The target is profilin from Brassica, a small actin-binding protein, and the binder is a nanobody.

Target sequence: MSWQSYVDDHLMCDVEGNHLTAAAILGQDGSVWAQSAAFPQLKTEEINGITKDFEEPGFLAPTGLFLGGAKYMVIQGEPGAVIRGKKGPGGVTIKKTTQALVIGIYEEPMTGGQCNLVVERLGDYLIESDL

Starting nanobody: QVQLQESGGGLVQAGGSLRLSCAASGITLSDYFVAWYRQTPGKQRERIAIIAFDDTTRYVDSVKGRFTISRDDAKNTMYLQMNSLIPEDTAVYYCNLRFLRRDGVLEFWGRGTQVTVSS

Here is the predicted structure of the unmutated complex.
Amino acid sequence: MSWQSYVDDHLMCDVEGNHLTAAAILGQDGSVWAQSAAFPQLKTEEINGITKDFEEPGFLAPTGLFLGGAKYMVIQGEPGAVIRGKKGPGGVTIKKTTQALVIGIYEEPMTGGQCNLVVERLGDYLIESDL
Amino acid sequence: QVQLQESGGGLVQAGGSLRLSCAASGITLSDYFVAWYRQTPGKQRERIAIIAFDDTTRYVDSVKGRFTISRDDAKNTMYLQMNSLIPEDTAVYYCNLRFLRRDGVLEFWGRGTQVTVSS
């Protein structure tokens, strides 16, 4: 078993006929535990913004959420637990766990709800395992 | 059918050591997150140590530095090395495995092994 199999089997899996565009599991320091082929390389300042927003909810709202230079409008998340972003016909869900960040990026026809489902399901499983 | 069987419990004097084993059948431990729990009378069962497939380990503060979780993939067995035991470590110790499925989480437990630490 590997972290890559969690990305492939539990993030990039079929959700009602749809799939995430890209997904990753990162350490909270930005280290890549595993990622899909299309997942963007994140900049240090982008990771720092994400972790800061988890510590101080609302930090990213005035400036936006950036992933690989792409800007997402921050939408209703769960303070300290989930950051959600929207960009045109797509978006992103970032779930914080005890040790990691679980990230899913989607575009139409996948919905934000389907993205939330798959990302948060894996994230909750990791939290329940103290990871 | 998945079965988890703990062994190695018993009576030990304070300051002593024990090594608990959890042998698995019907499932490959190295594919999952595997944990030790313990339960003292009148309290809820608590997770005290966990080991992931990548050998990442986590411990609760009360056992950190004294207990070590490990596994032997060739024997499909998980271990808990318990050092510097104190009477407060007296409990039934359980091994636990959690399996993520698309429709939820499946959980397996052993029957437990008693550890008693005398003063």

The site spans the target's two terminal helices and nearby loops. It offers aromatic and hydrophobic side chains (W3, Y6, Y125, L126) bordered by charges (R121, E128, D130). Residues are numbered sequentially along each chain, without an antibody numbering scheme. All structures and changes in binding here are computed, not measured. Each variant mutates the current lead, initially the starting nanobody, and is compared with it.

## Positions 53 and 100

Binder F53 in CDR2 lies against target M1, S2, W3 and Y6, while L100 in CDR3 meets target H10 and Y125. What do F53->Y and L100->T do together?

Prediction: Affinity falls sharply, and no reliable pose emerges. Added polarity may disturb either hydrophobic contact, but the two effects cannot be separated.

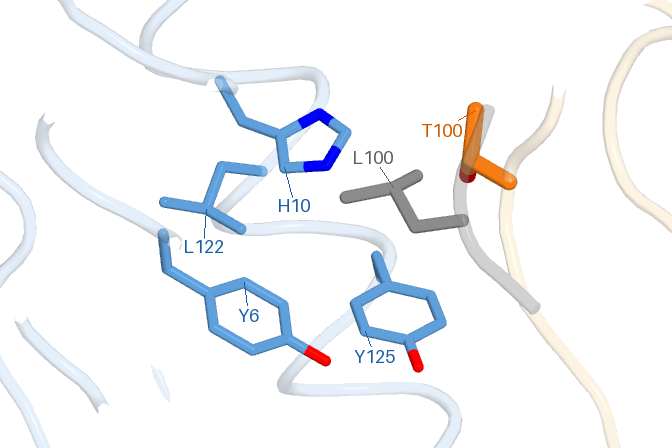
L100->T laid onto the earlier design's pose near Y6, H10, L122 and Y125, with the old side chain gray, the new one orange and target residues blue. In every panel, a dashed line is a polar contact in that particular model; the text goes by what most predictions agree on, which may be fewer bonds.

## Position 98

Binder R98 in CDR3 forms a salt bridge with target E128 and a backbone hydrogen bond to Y125. How does R98->W fare?

Prediction: The variant binds more weakly. Its placement is uncertain, but losing the charge that pairs with E128 is a plausible cause.

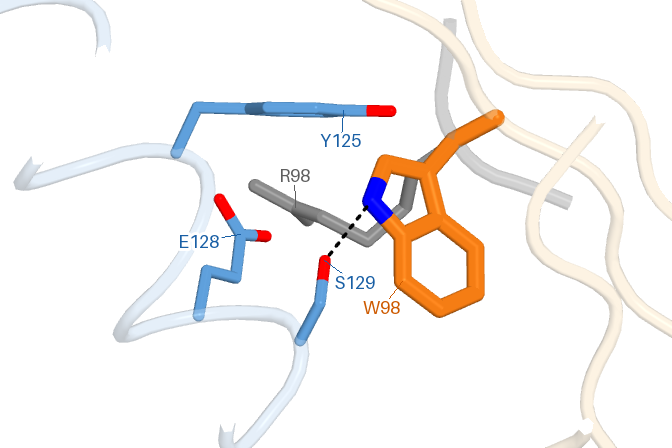
R98->W beside target Y125, E128 and S129.

## Position 56

Binder T56 in CDR2 only grazes target L131. What follows from T56->P?

Prediction: Affinity rises greatly, making this the current lead. P56 nestles against target W3, W33 and Q99. Binder A52 now meets W3, and the backbones of D55 and T57 hydrogen-bond to W3 and Q99 respectively, although R58 loses its salt bridge to D130 and R98 its bond to Y125. Proline's ring suits aromatic surfaces and probably steadies the loop.

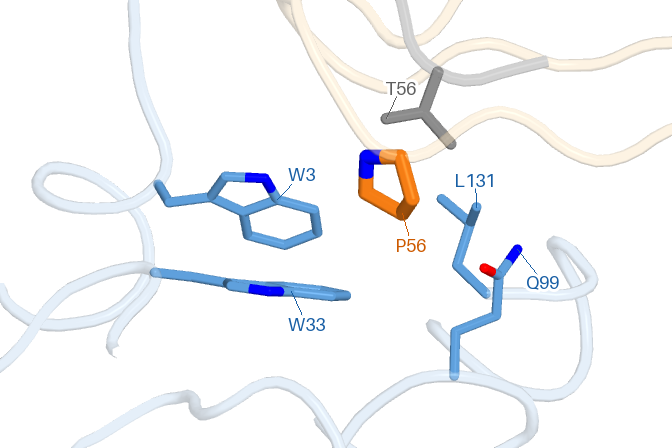
T56->P among target W3, W33, Q99 and L131.

## Positions 56 and 99

Binder P56 rests on target W3, W33 and Q99, while F99 in CDR3 brushes M1 and Y125. What about P56->T with F99->M?

Prediction: Binding weakens greatly. T56 keeps only W33, binder D55 loses its bond to W3, and M99 stays peripheral. Given the previous variant, removing proline is the likelier cause.

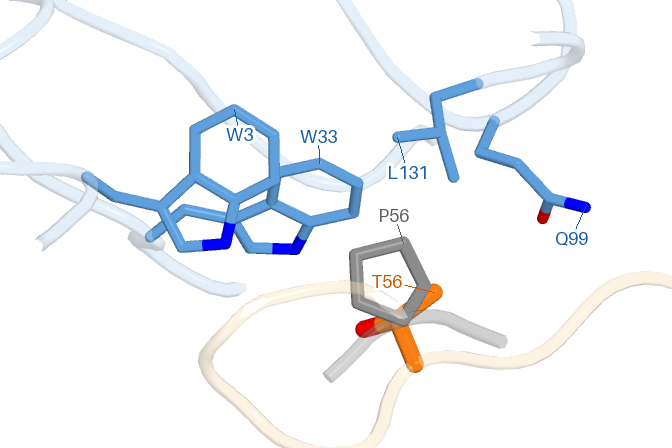
P56->T among target W3, W33, Q99 and L131.

## Positions 99 and 104

In CDR3, F99 skims target M1 and Y125, and G104 makes no lasting contact. Do F99->L and G104->S matter?

Prediction: Affinity is about the same, so the lead stays. Neither residue engages the target more than before, which probably explains it.

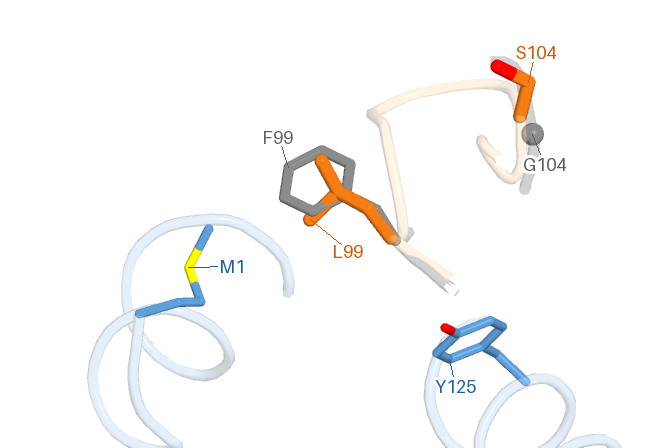
F99->L and G104->S, with target M1 and Y125.

## Position 99

What happens when F99->N puts a small amide in place of the ring that brushes target M1 and Y125?

Prediction: Binding is essentially unchanged, and the mutation is not kept. N99 hydrogen-bonds to target Y6, perhaps only repaying the cost of displacing water.

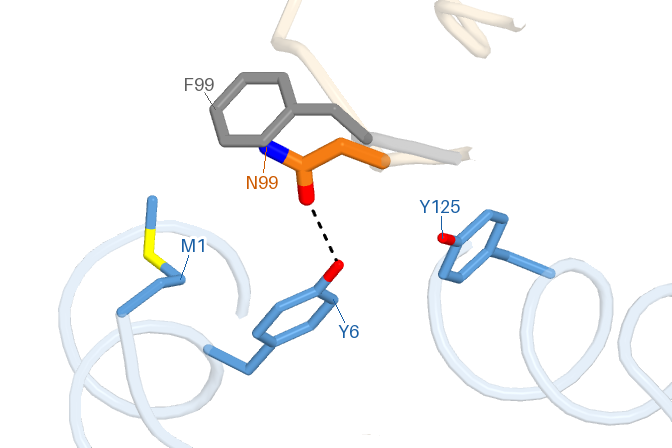
F99->N near target M1, Y6 and Y125.

## Positions 58 and 99

Binder R58 in CDR2 leans on target D130, and F99 remains lightly engaged. How does R58->N combine with F99->N?

Prediction: The variant binds more tightly and becomes the current lead, carrying both mutations. N58 hydrogen-bonds to the backbone of D130, N99 bonds to Y6, and binder I50 gains contact with L131. Since F99->N alone changed little, the short amide at 58 probably drives the gain, though it may need N99.

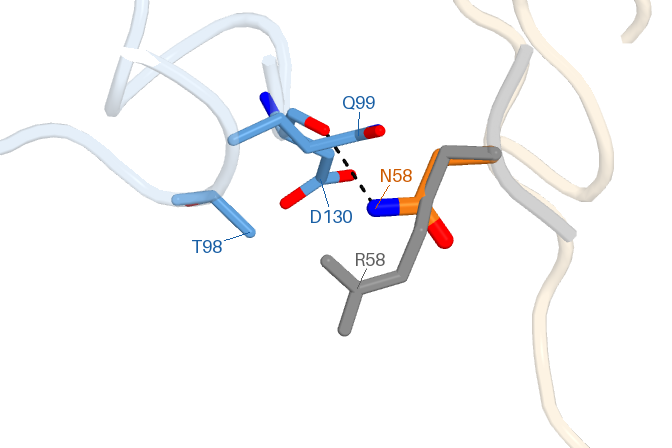
R58->N beside target T98, Q99 and D130.

## Positions 54 and 100

Binder D54 in CDR2 now has no stable partner. L100 sits against target Y6, H10 and Y125, its backbone bonded to H10. What do D54->N and L100->F change?

Prediction: Affinity holds level, and neither is kept. N54 remains unengaged. F100 also reaches target R121 and L122, but binder R101 and R102 lose their backbone bonds to R121, so gains and losses may cancel.

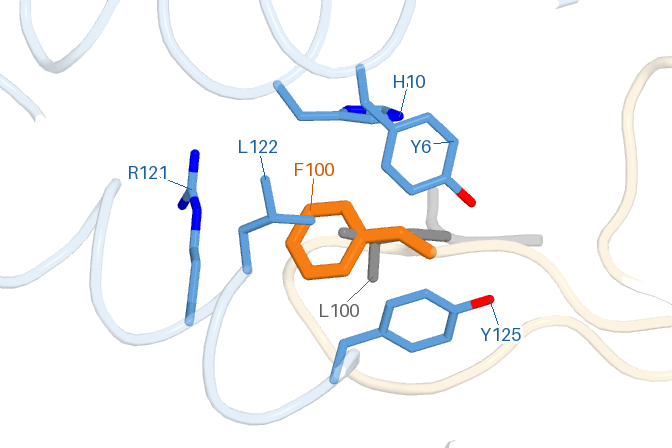
L100->F among target Y6, H10, R121, L122 and Y125.

## Position 53

Binder F53 covers target M1, S2, W3 and Y6. What is the effect of F53->S?

Prediction: Affinity is far lower. Serine hardly reaches M1, S2 and W3 and leaves Y6, while binder D31 loses M1. A new backbone bond from binder S30 to M1 apparently cannot replace the ring's broad hydrophobic contact.

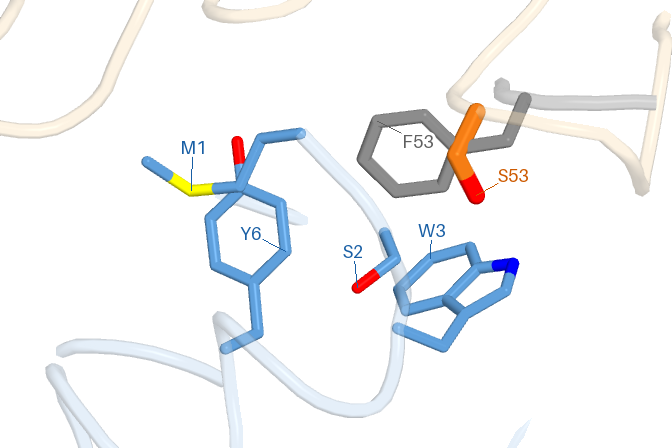
F53->S facing target M1, S2, W3 and Y6.

## Position 100

Binder L100 contacts target Y6, H10 and Y125. What does L100->F do alone?

Prediction: Binding barely shifts, and leucine stays. The ring again adds R121 and L122 while the neighbouring backbone bonds to R121 disappear. Binder R102 also sits near the like-charged R121, possibly offsetting the extra contact.

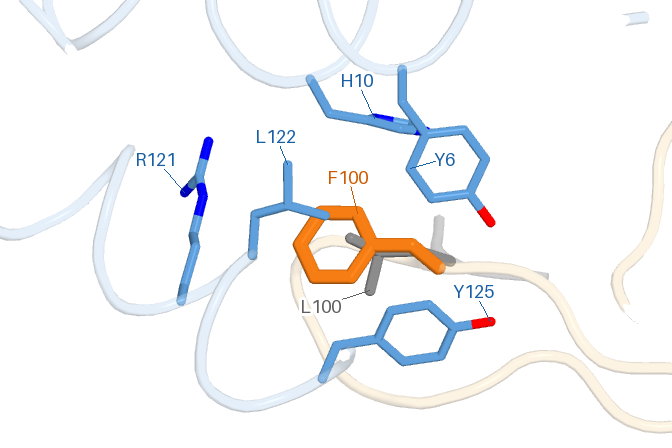
L100->F with target Y6, H10, R121, L122 and Y125.

## Positions 53 and 100

With binder F53 on the target's N-terminus and L100 on Y6, H10 and Y125, what comes of pairing F53->S with L100->F?

Prediction: The variant binds far more weakly and has no dependable pose. The single mutations point to F53->S as the cause.

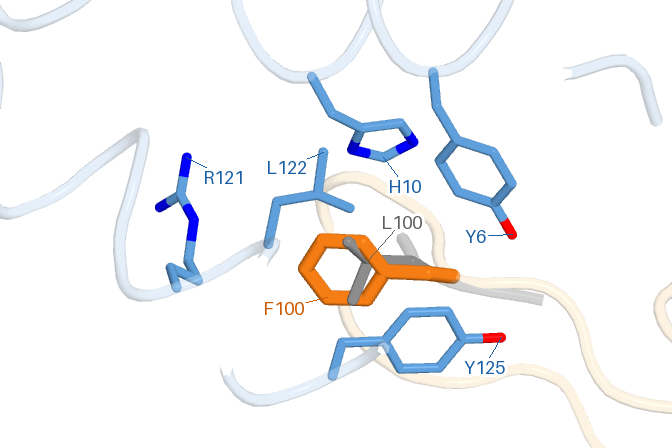
L100->F shown with target Y6, H10, R121, L122 and Y125.

## Position 99

Binder N99 hydrogen-bonds to target Y6. How does N99->R compare?

Prediction: Affinity is much the same, leaving the lead in place. R99 gives up the bond and only skims M1, Y6 and Y125, suggesting that the bond contributes little.

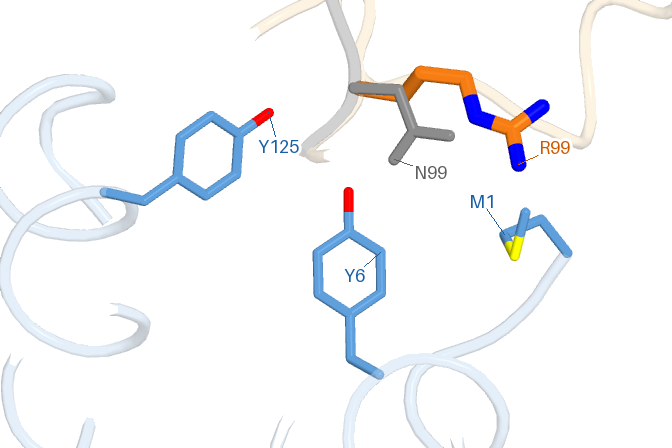
N99->R near target M1, Y6 and Y125.

## Position 100

What if L100->M places a flexible hydrophobic chain against target Y6, H10 and Y125?

Prediction: There is no clear change, so leucine remains. M100 extends to R121 and L122 and adds backbone bonds to Y6 and Y125. Binder R101 and R102 lose theirs to R121, probably another even trade.

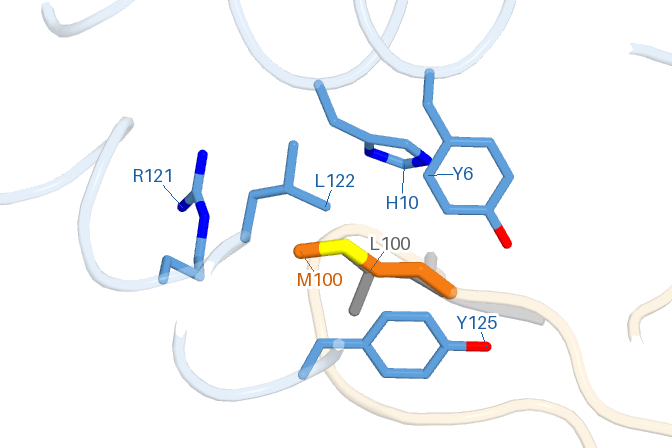
L100->M among target Y6, H10, R121, L122 and Y125.

## Positions 53 and 100

Binder F53 covers target M1, S2, W3 and Y6, and L100 meets Y6, H10 and Y125. What do F53->E and L100->Y bring?

Prediction: Affinity drops steeply. E53 touches only S2, and binder N99 loses its bond to Y6, while Y100 sits much as phenylalanine did. A charge replacing the ring at 53 is the likelier problem, though neither mutation is tested alone.

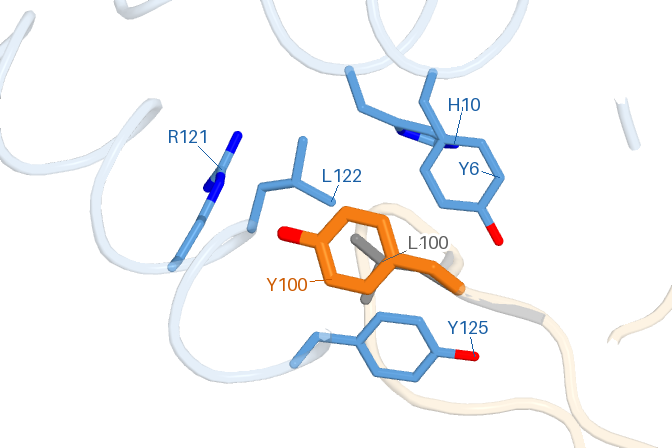
L100->Y among target Y6, H10, R121, L122 and Y125.

## Position 100

How does L100->R fare where leucine meets target Y6, H10 and Y125?

Prediction: Binding weakens. R100 still lies against those residues but brings positive charge close to target R121. The backbone bonds to R121 vanish too, but phenylalanine and methionine tolerated that, so repulsion is the more likely reason.

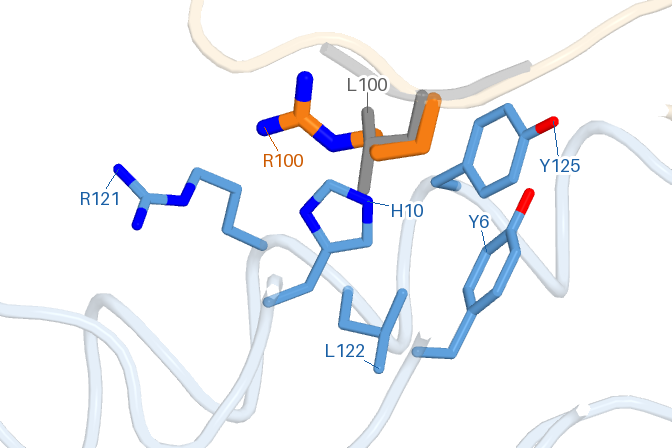
L100->R among target Y6, H10, R121, L122 and Y125.

## Positions 56 and 98

Binder P56 contacts target W3, W33 and Q99, and R98 pairs with E128. What results from P56->T with R98->F?

Prediction: Affinity is much lower. T56 retains only Q99, F98 trades the salt bridge for contact with Y125 and S129, and binder F33 loses Y125 and L126. A new salt bridge from binder R102 to target D9 does not make up the difference. Both mutations may contribute.

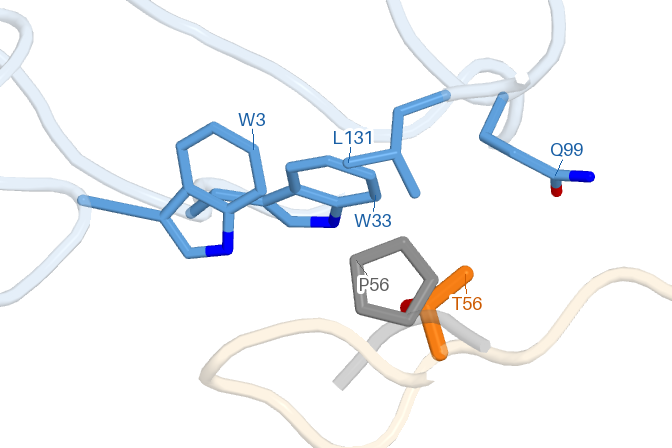
P56->T with target W3, W33, Q99 and L131.

## Position 50

Binder I50 in CDR2 rests against target S129 and L131. What does I50->F do?

Prediction: The variant binds much more weakly. F50 keeps the same partners, but binder T57 loses its bond to Q99, N58 shifts from D130 toward Q99, and R101 loses its bond to R121. The larger ring may crowd its neighbours out of position.

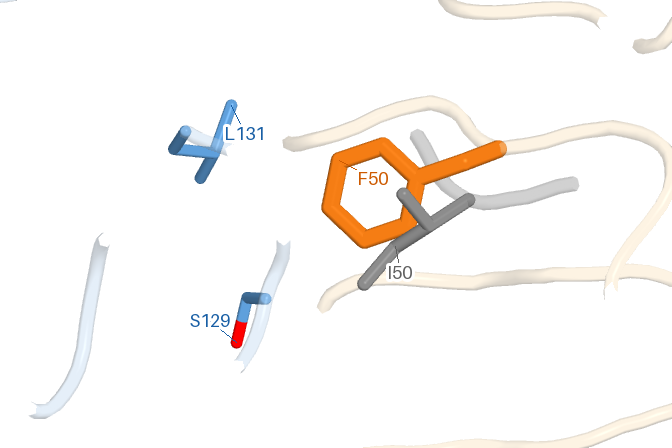
I50->F beside target S129 and L131.

## What this target wants

The best design carries T56->P, R58->N and F99->N. It has a confidently modelled interface and is predicted to bind far more tightly than the starting nanobody.

Final nanobody: QVQLQESGGGLVQAGGSLRLSCAASGITLSDYFVAWYRQTPGKQRERIAIIAFDDPTNYVDSVKGRFTISRDDAKNTMYLQMNSLIPEDTAVYYCNLRNLRRDGVLEFWGRGTQVTVSS

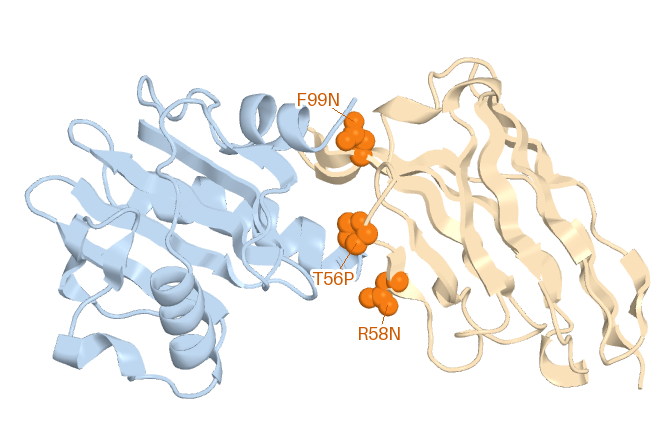
The final complex, with the target pale blue, the binder pale orange and side chains that differ from the start as orange spheres.

The predictions favor hydrophobic rings around target W3: phenylalanine at binder position 53 and proline at 56. Binder F33, never mutated, spans both target helices. Along the target's C-terminal end, they favor isoleucine at 50, a short amide at 58 to reach the D130 backbone, and arginine at 98 to pair with E128. Position 100 suits an uncharged hydrophobic residue such as leucine, phenylalanine or methionine, while 99 accepts varied side chains.

The predictions argue against small or charged residues at 53, reverting 56 to threonine, a bulky ring at 50, losing the charge at 98, and positive charge at 100 beside target R121.